Biochemist: The target is a type II toxin-antitoxin system RelE/ParE family toxin from Chitinophagaceae: MKVFSVLFTPEAKNDTLKARNWYERHNIGLARSFQECLDSKIESLKRNPLAASYLYKNLRSSKIKRFPYNIIYKVSGNQIQIIAIFHHSRNPREWKKRI

The starting nanobody, numbered sequentially along its chain, is: EVQLVESGGGLVQPGGSLRLSCAASGRTVEFFSMAWFRQAPGQEREFVAGINFFGSRTLYADSVRGRFTNSRDNSKNTLYLQMNSLRAEDTAVYYCAADSKYYYGPPPSESEFDYWGQGTLVTVSS

Computed backbone of the complex, before any changes:
């Protein structure tokens, strides 16, 4: 049975911190909910990392439930590498520079 | 650039409880996923418990699930391991470890962690 580890790039970690800080300044309950929805999506990706279609080169994209963010990730061996946590309104060029 | 110091080990009877602490300096703990490992005499280090760098998910080895609780206090820059219902087989040196990239998943190998403490001894004996 293949078991997946999840790793964040430094940029994806910063993306998450920025999103959480923005929600926290408006409502701490939203920051908590954002974190839970992100973690729930990561659990789903661990069960089926290849379900999402390719977005760009070897990257895949999956939407975070209830929030206007996507997880941009790739699968290498038994690792899921989170490249970006990206708001829908931003220019995709910004995370494309990371690869 | 991160230093980890474990404390709280000691001698305890079977069924007893201990709380281990891992104090971090140099960087805040919220930038790291952190884990507890343990090593009994003559054994390899084994994963005990982990917490992701946001503190939102924990993972436990099957041998400790339900008895041990991992938690983190960002204001004190400290990771805790509450150990309840201790058994003789829990006797080991307990190590705190930290890594900036690992988020969540199966028990990682020790080679994936960048920073380690010196360890604190827990002895469970009647």

Structural biologist: Every structure and every effect on binding we discuss comes from a computer prediction, not a measurement.

Biochemist: What does Y103R do, in CDR3?

Structural biologist: Predicted affinity rises sharply, making this the current lead. The binder's Tyr103 pairs its backbone with target Val6, rests against Val6, Phe8 and Ile42, and hydrogen-bonds to Gln35 and Asp39. Arg103 only grazes Val6 and Leu7, but the pose shifts, and binder Glu30 gains a salt bridge to target Arg20. The benefit probably comes from that rearrangement.

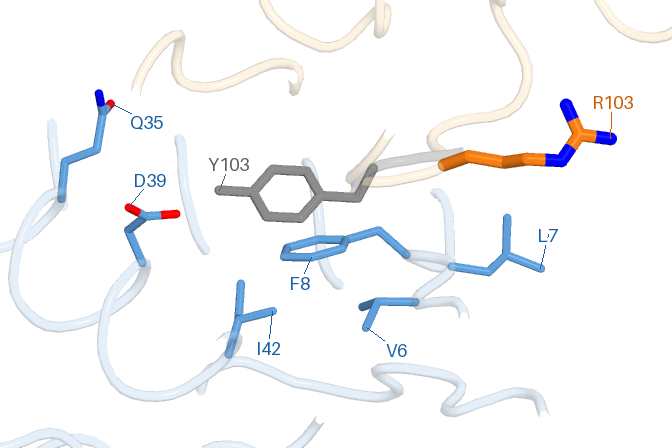
Y103R with target Val6, Phe8, Gln35, Asp39 and Ile42, showing the old side chain in gray, the new in orange and the target's residues in blue. Dashes in these pictures mark polar contacts in a single prediction; the text counts only contacts that most of the models share.

Biochemist: What about T28S+G105D?

Structural biologist: Predicted affinity rises, and both swaps carry forward. Position 28 in CDR1 makes no lasting contact either way. Neither does Gly105 in CDR3, whereas Asp105 forms a salt bridge with target Lys46, despite lying near Glu43. That bridge is a plausible cause, though neither swap appears alone.

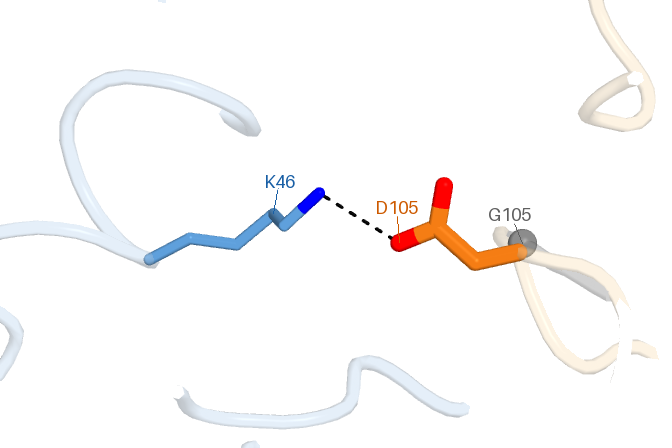
G105D with target Lys46.

Biochemist: And F31W+N52H+R57Y?

Structural biologist: There is a steep fall in predicted affinity. In CDR1, Trp31 keeps phenylalanine's contacts with target Lys13 and Leu17 but trades Thr16 for Asn14. In CDR2, position 52 stays marginal, while Tyr57 loses arginine's salt bridge to target Glu43. Binder Tyr104 also lets go of Glu43. Neglecting that acid may be costly, but the three swaps can't be separated.

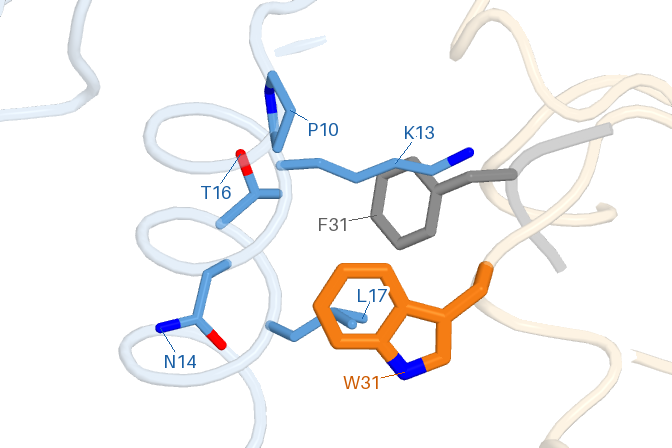
F31W with target Lys13, Asn14, Thr16 and Leu17.

Biochemist: How does F31D+Y102L compare with the current lead?

Structural biologist: Predicted affinity is about level, so neither swap is adopted here. Asp31 exchanges the ring's packing on target Lys13, Thr16 and Leu17 for a salt bridge to Lys13. In CDR3, Leu102 preserves tyrosine's backbone hydrogen bond to target Phe8 and its contacts with Phe8, Pro10 and Lys13. Binder Glu30 loses its bridge to Arg20, so gains and losses may cancel.

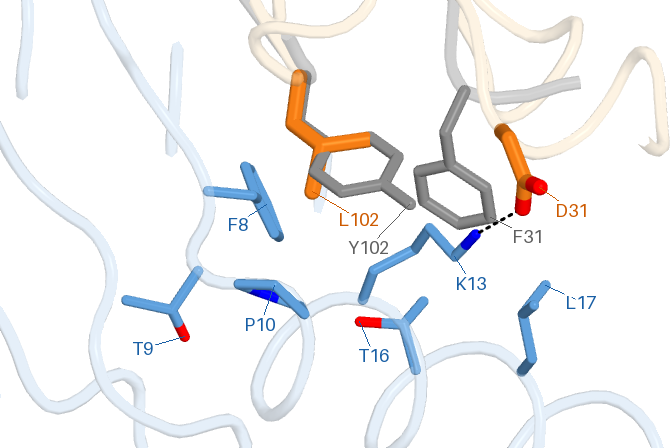
F31D+Y102L with target Phe8, Pro10, Lys13, Thr16 and Leu17.

Biochemist: What happens with Y102L alone?

Structural biologist: Predicted affinity falls. Leucine touches the same target residues as tyrosine, but elsewhere binder Glu30 loses target Arg20, Phe31 loses Thr16, and Phe54 moves from Leu38 toward Phe8 and Lys13. Since the previous mutant holds level, Asp31 appears to offset the cost of this leucine.

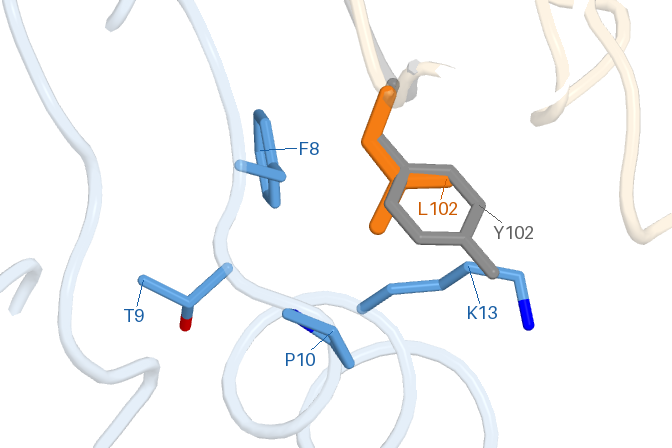
Y102L with target Phe8, Pro10 and Lys13.

Biochemist: And K101E+Y102L?

Structural biologist: This pair lowers predicted affinity too. Position 101 in CDR3 merely brushes the target, at Leu7 and Phe8 as lysine and only Leu7 as glutamate. Leu102 retains tyrosine's contacts, while binder Glu30 again loses its bridge and Phe31 slips off target Thr16 and Leu17. This added acid doesn't compensate as Asp31 seems to.

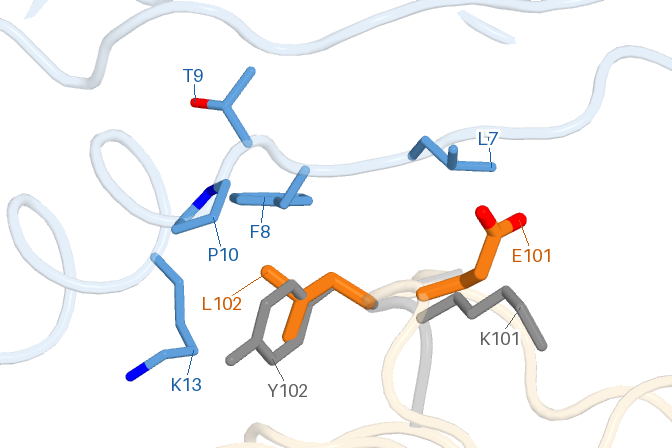
K101E+Y102L with target Leu7, Phe8, Pro10 and Lys13.

Biochemist: What does K101E do by itself?

Structural biologist: Predicted affinity falls, leaving the current lead in place. Glu101 loses even lysine's faint contacts, and binder Tyr104 stops packing against and hydrogen-bonding to target Glu43. I infer an indirect effect on how the loop sits.

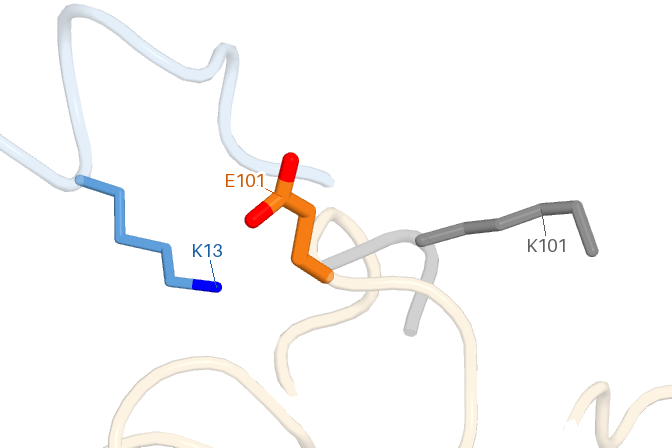
K101E with target Lys13.

Biochemist: How does F31D+Y102L+P108Y fare?

Structural biologist: Predicted affinity rises, and all three swaps enter the current lead. Asp31 again replaces ring packing with a salt bridge to target Lys13, Leu102 keeps tyrosine's contacts, and binder Glu30 now rests on target Leu17. The first two swaps are neutral together, so P108Y appears to tip the balance. Neither proline nor tyrosine at this CDR3 position holds a target contact, so the contacts don't explain why.

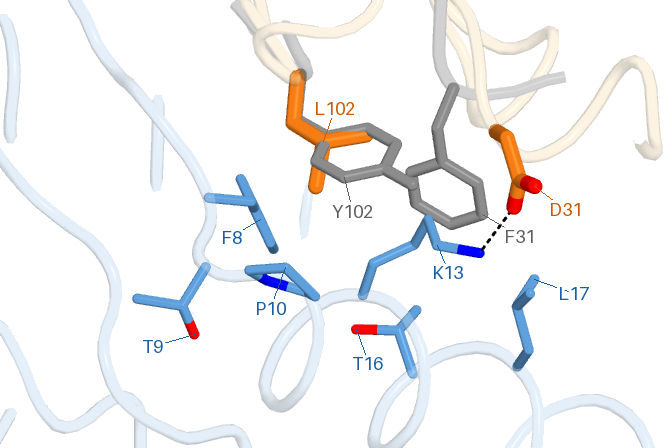
F31D and Y102L with target Phe8, Pro10, Lys13, Thr16 and Leu17.

Biochemist: What if tyrosine returns, with R103Y?

Structural biologist: Predicted affinity hardly moves, and arginine stays. Arg103 now lies against target Leu7, and tyrosine touches Leu7 and Ser5. It doesn't recover its original site by Val6, Phe8 and Ile42, which binder Tyr104 occupies. In this pose, a positive charge at 103 seems unnecessary.

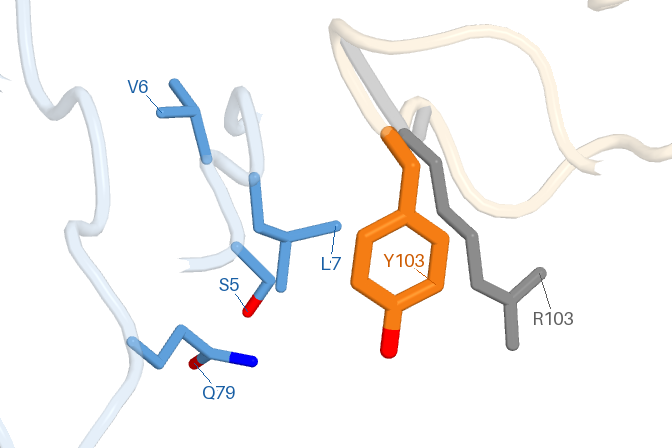
R103Y with target Ser5, Val6 and Leu7.

Biochemist: What about F54P+S56G+Y104E?

Structural biologist: Predicted affinity falls dramatically, and no pose is reliable enough to read new contacts from. In the current lead's CDR2, Phe54 packs against target Phe8, Lys13, Thr16, Leu17 and Gln35, while Ser56 hydrogen-bonds to Asp39. In CDR3, Tyr104 covers target Val6, Phe8 and Ile42 and also hydrogen-bonds to Asp39. Removing both rings and putting an acid near Asp39 probably undermines the interface, though no single swap can be blamed.

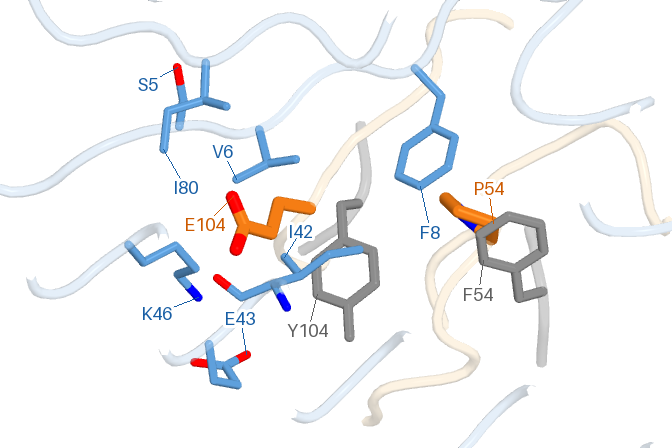
F54P and Y104E laid onto the earlier design's pose, with target Val6, Phe8, Ile42, Glu43 and Lys46.

Biochemist: And F54M?

Structural biologist: Predicted affinity is essentially unchanged, so phenylalanine remains. Methionine keeps the packing on target Phe8 and Gln35 and the backbone hydrogen bond to Arg20, while giving up Lys13, Thr16 and Leu17. A long, flexible hydrophobic side chain apparently substitutes for the ring.

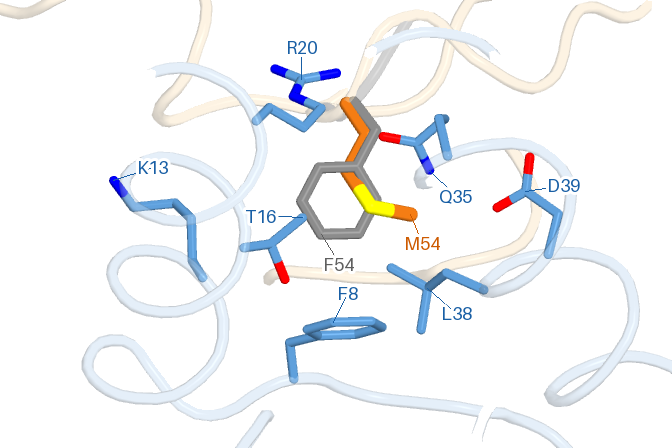
F54M with target Phe8, Lys13, Thr16, Arg20 and Gln35.

Biochemist: Does R57K change anything?

Structural biologist: Predicted affinity holds steady, and the current lead keeps arginine. Both side chains form a salt bridge with target Glu43 while sitting near the like-charged Lys46. Either positive group seems to serve.

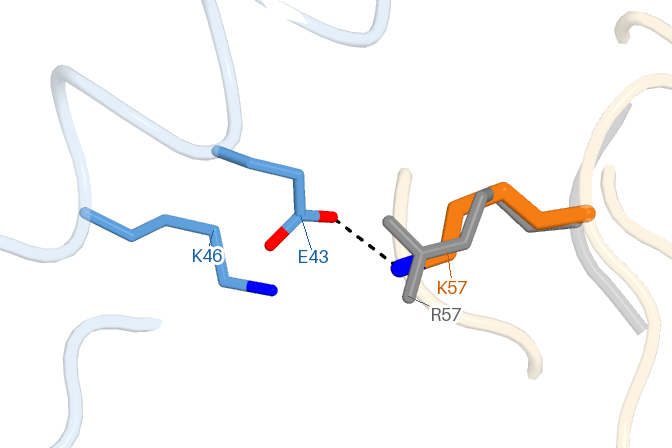
R57K with target Glu43 and Lys46.

Biochemist: What does R57D+L102V give?

Structural biologist: A large fall in predicted affinity. Asp57 puts a negative charge beside target Glu43, turning an attraction into a likely repulsion. The shorter Val102 keeps the backbone bond to target Phe8 but no longer reaches Pro10. Binder Glu30 and Phe54 also lose target Leu17. Both swaps could contribute.

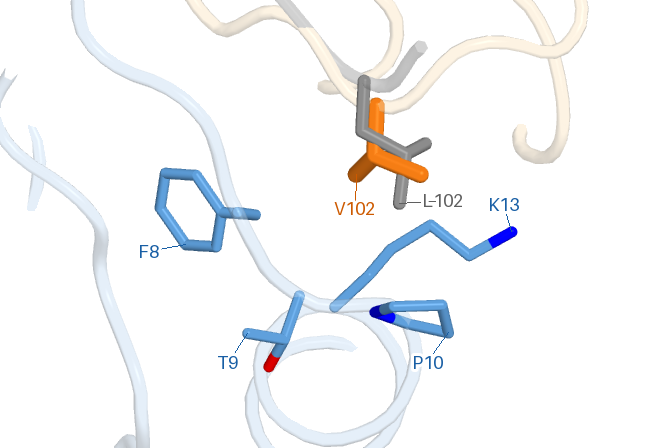
L102V with target Phe8, Pro10 and Lys13.

Biochemist: How about D31E+F53W+S56N?

Structural biologist: Predicted affinity falls a long way. Glu31 keeps the charge but loses the salt bridge to target Lys13. In CDR2, Trp53 touches target Phe8 and Lys13 as phenylalanine does, and Asn56 retains serine's hydrogen bond to Asp39 but not its contact with Gln35. Binder Phe54 also loses its backbone bond to Arg20. Three larger side chains may together spoil a close fit.

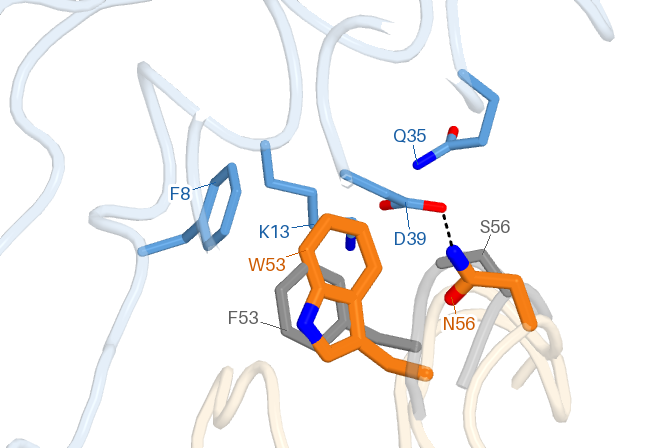
F53W and S56N with target Phe8, Lys13, Gln35 and Asp39.

Biochemist: And L102V+R103E?

Structural biologist: Predicted affinity falls. Val102 holds on to target Phe8 but loses leucine's contacts with Pro10 and Lys13, while Glu103 lies against Leu7 as arginine does. Reduced packing is a reasonable suspect, although the charge reversal may matter too. The milder fall than with R57D+L102V suggests that 57 tolerates an acid less well than 103.

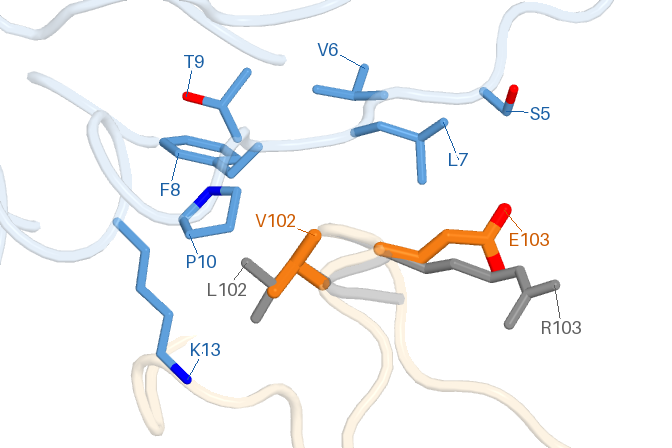
L102V+R103E with target Leu7, Phe8, Pro10 and Lys13.

Biochemist: What happens with F54N?

Structural biologist: Predicted affinity falls heavily. Phenylalanine's broad packing and its backbone bond give way to glancing contacts with target Arg20 and Gln35. Since methionine is tolerated, asparagine is probably too short and polar for the surface around target Phe8.

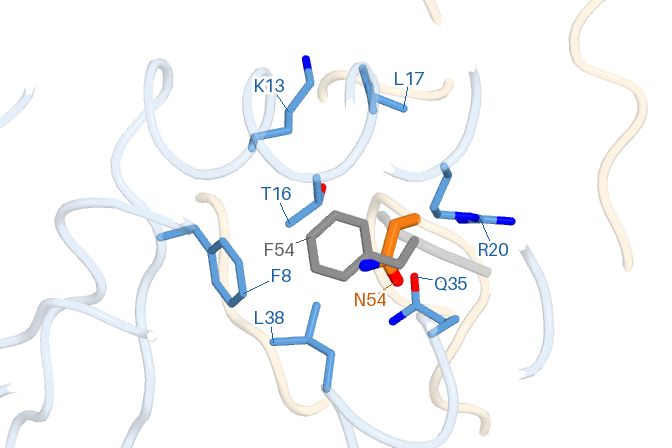
F54N with target Phe8, Thr16, Leu17, Arg20 and Gln35.

Biochemist: And F54L+L102S?

Structural biologist: Predicted affinity falls, so neither swap is kept. Leu54 retains target Thr16, Gln35 and the backbone bond to Arg20 but, unlike phenylalanine or methionine, misses Phe8. Ser102 keeps its hold on target Phe8 and hydrogen-bonds to Lys13, yet loses Pro10. The new bond seemingly can't repay the packing lost across both positions.

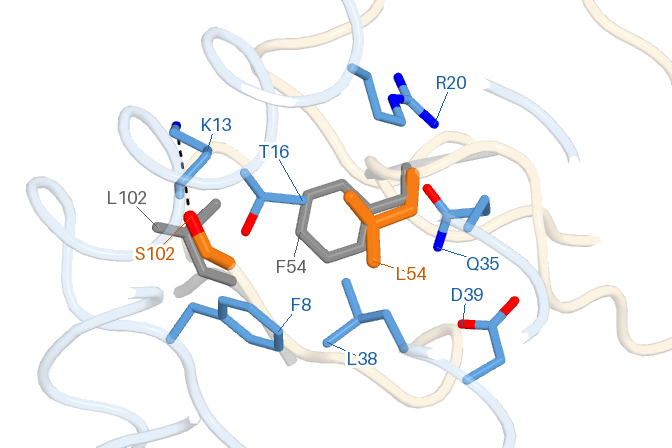
F54L+L102S with target Phe8, Lys13, Thr16, Arg20 and Gln35.

Biochemist: Which design is best overall?

Structural biologist: The one carrying T28S+F31D+Y102L+Y103R+G105D+P108Y, with a confidently modelled interface and predicted affinity far above the start: EVQLVESGGGLVQPGGSLRLSCAASGRSVEDFSMAWFRQAPGQEREFVAGINFFGSRTLYADSVRGRFTNSRDNSKNTLYLQMNSLRAEDTAVYYCAADSKLRYDPPYSESEFDYWGQGTLVTVSS

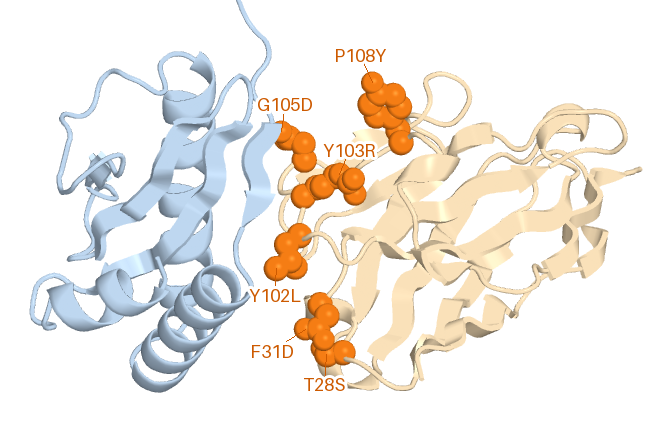
The final complex, with the target in pale blue, the binder in pale orange and side chains that differ from the start as orange spheres.

Biochemist: So what does this target want from a binder?

Structural biologist: The predictions favor a hydrophobic center around target Phe8, covered by binder Phe53, Phe54, Leu102 and Tyr104. The backbones of 102 and 104 pair with the target strand at Phe8 and Val6, while binder Ser56 and Tyr104 hydrogen-bond to target Asp39. Position 54 suits a large hydrophobic side chain, phenylalanine or methionine. Position 102 seems to need enough bulk to reach target Pro10, and leucine is favored only in company with Asp31 and Tyr108.

Around that center, they favor matched charges: binder Asp31 against target Lys13, arginine or lysine at 57 against Glu43, and Asp105 against Lys46. Position 103 accepts arginine or tyrosine in the final pose, and Tyr108 seems to help indirectly.

The clearest swaps to avoid are asparagine at 54 and glutamate at 101. On the weaker evidence of combined swaps, the predictions also disfavor losing the positive charge at 57, shrinking 102, replacing Tyr104 with an acid, and enlarging 31, 53 and 56 together.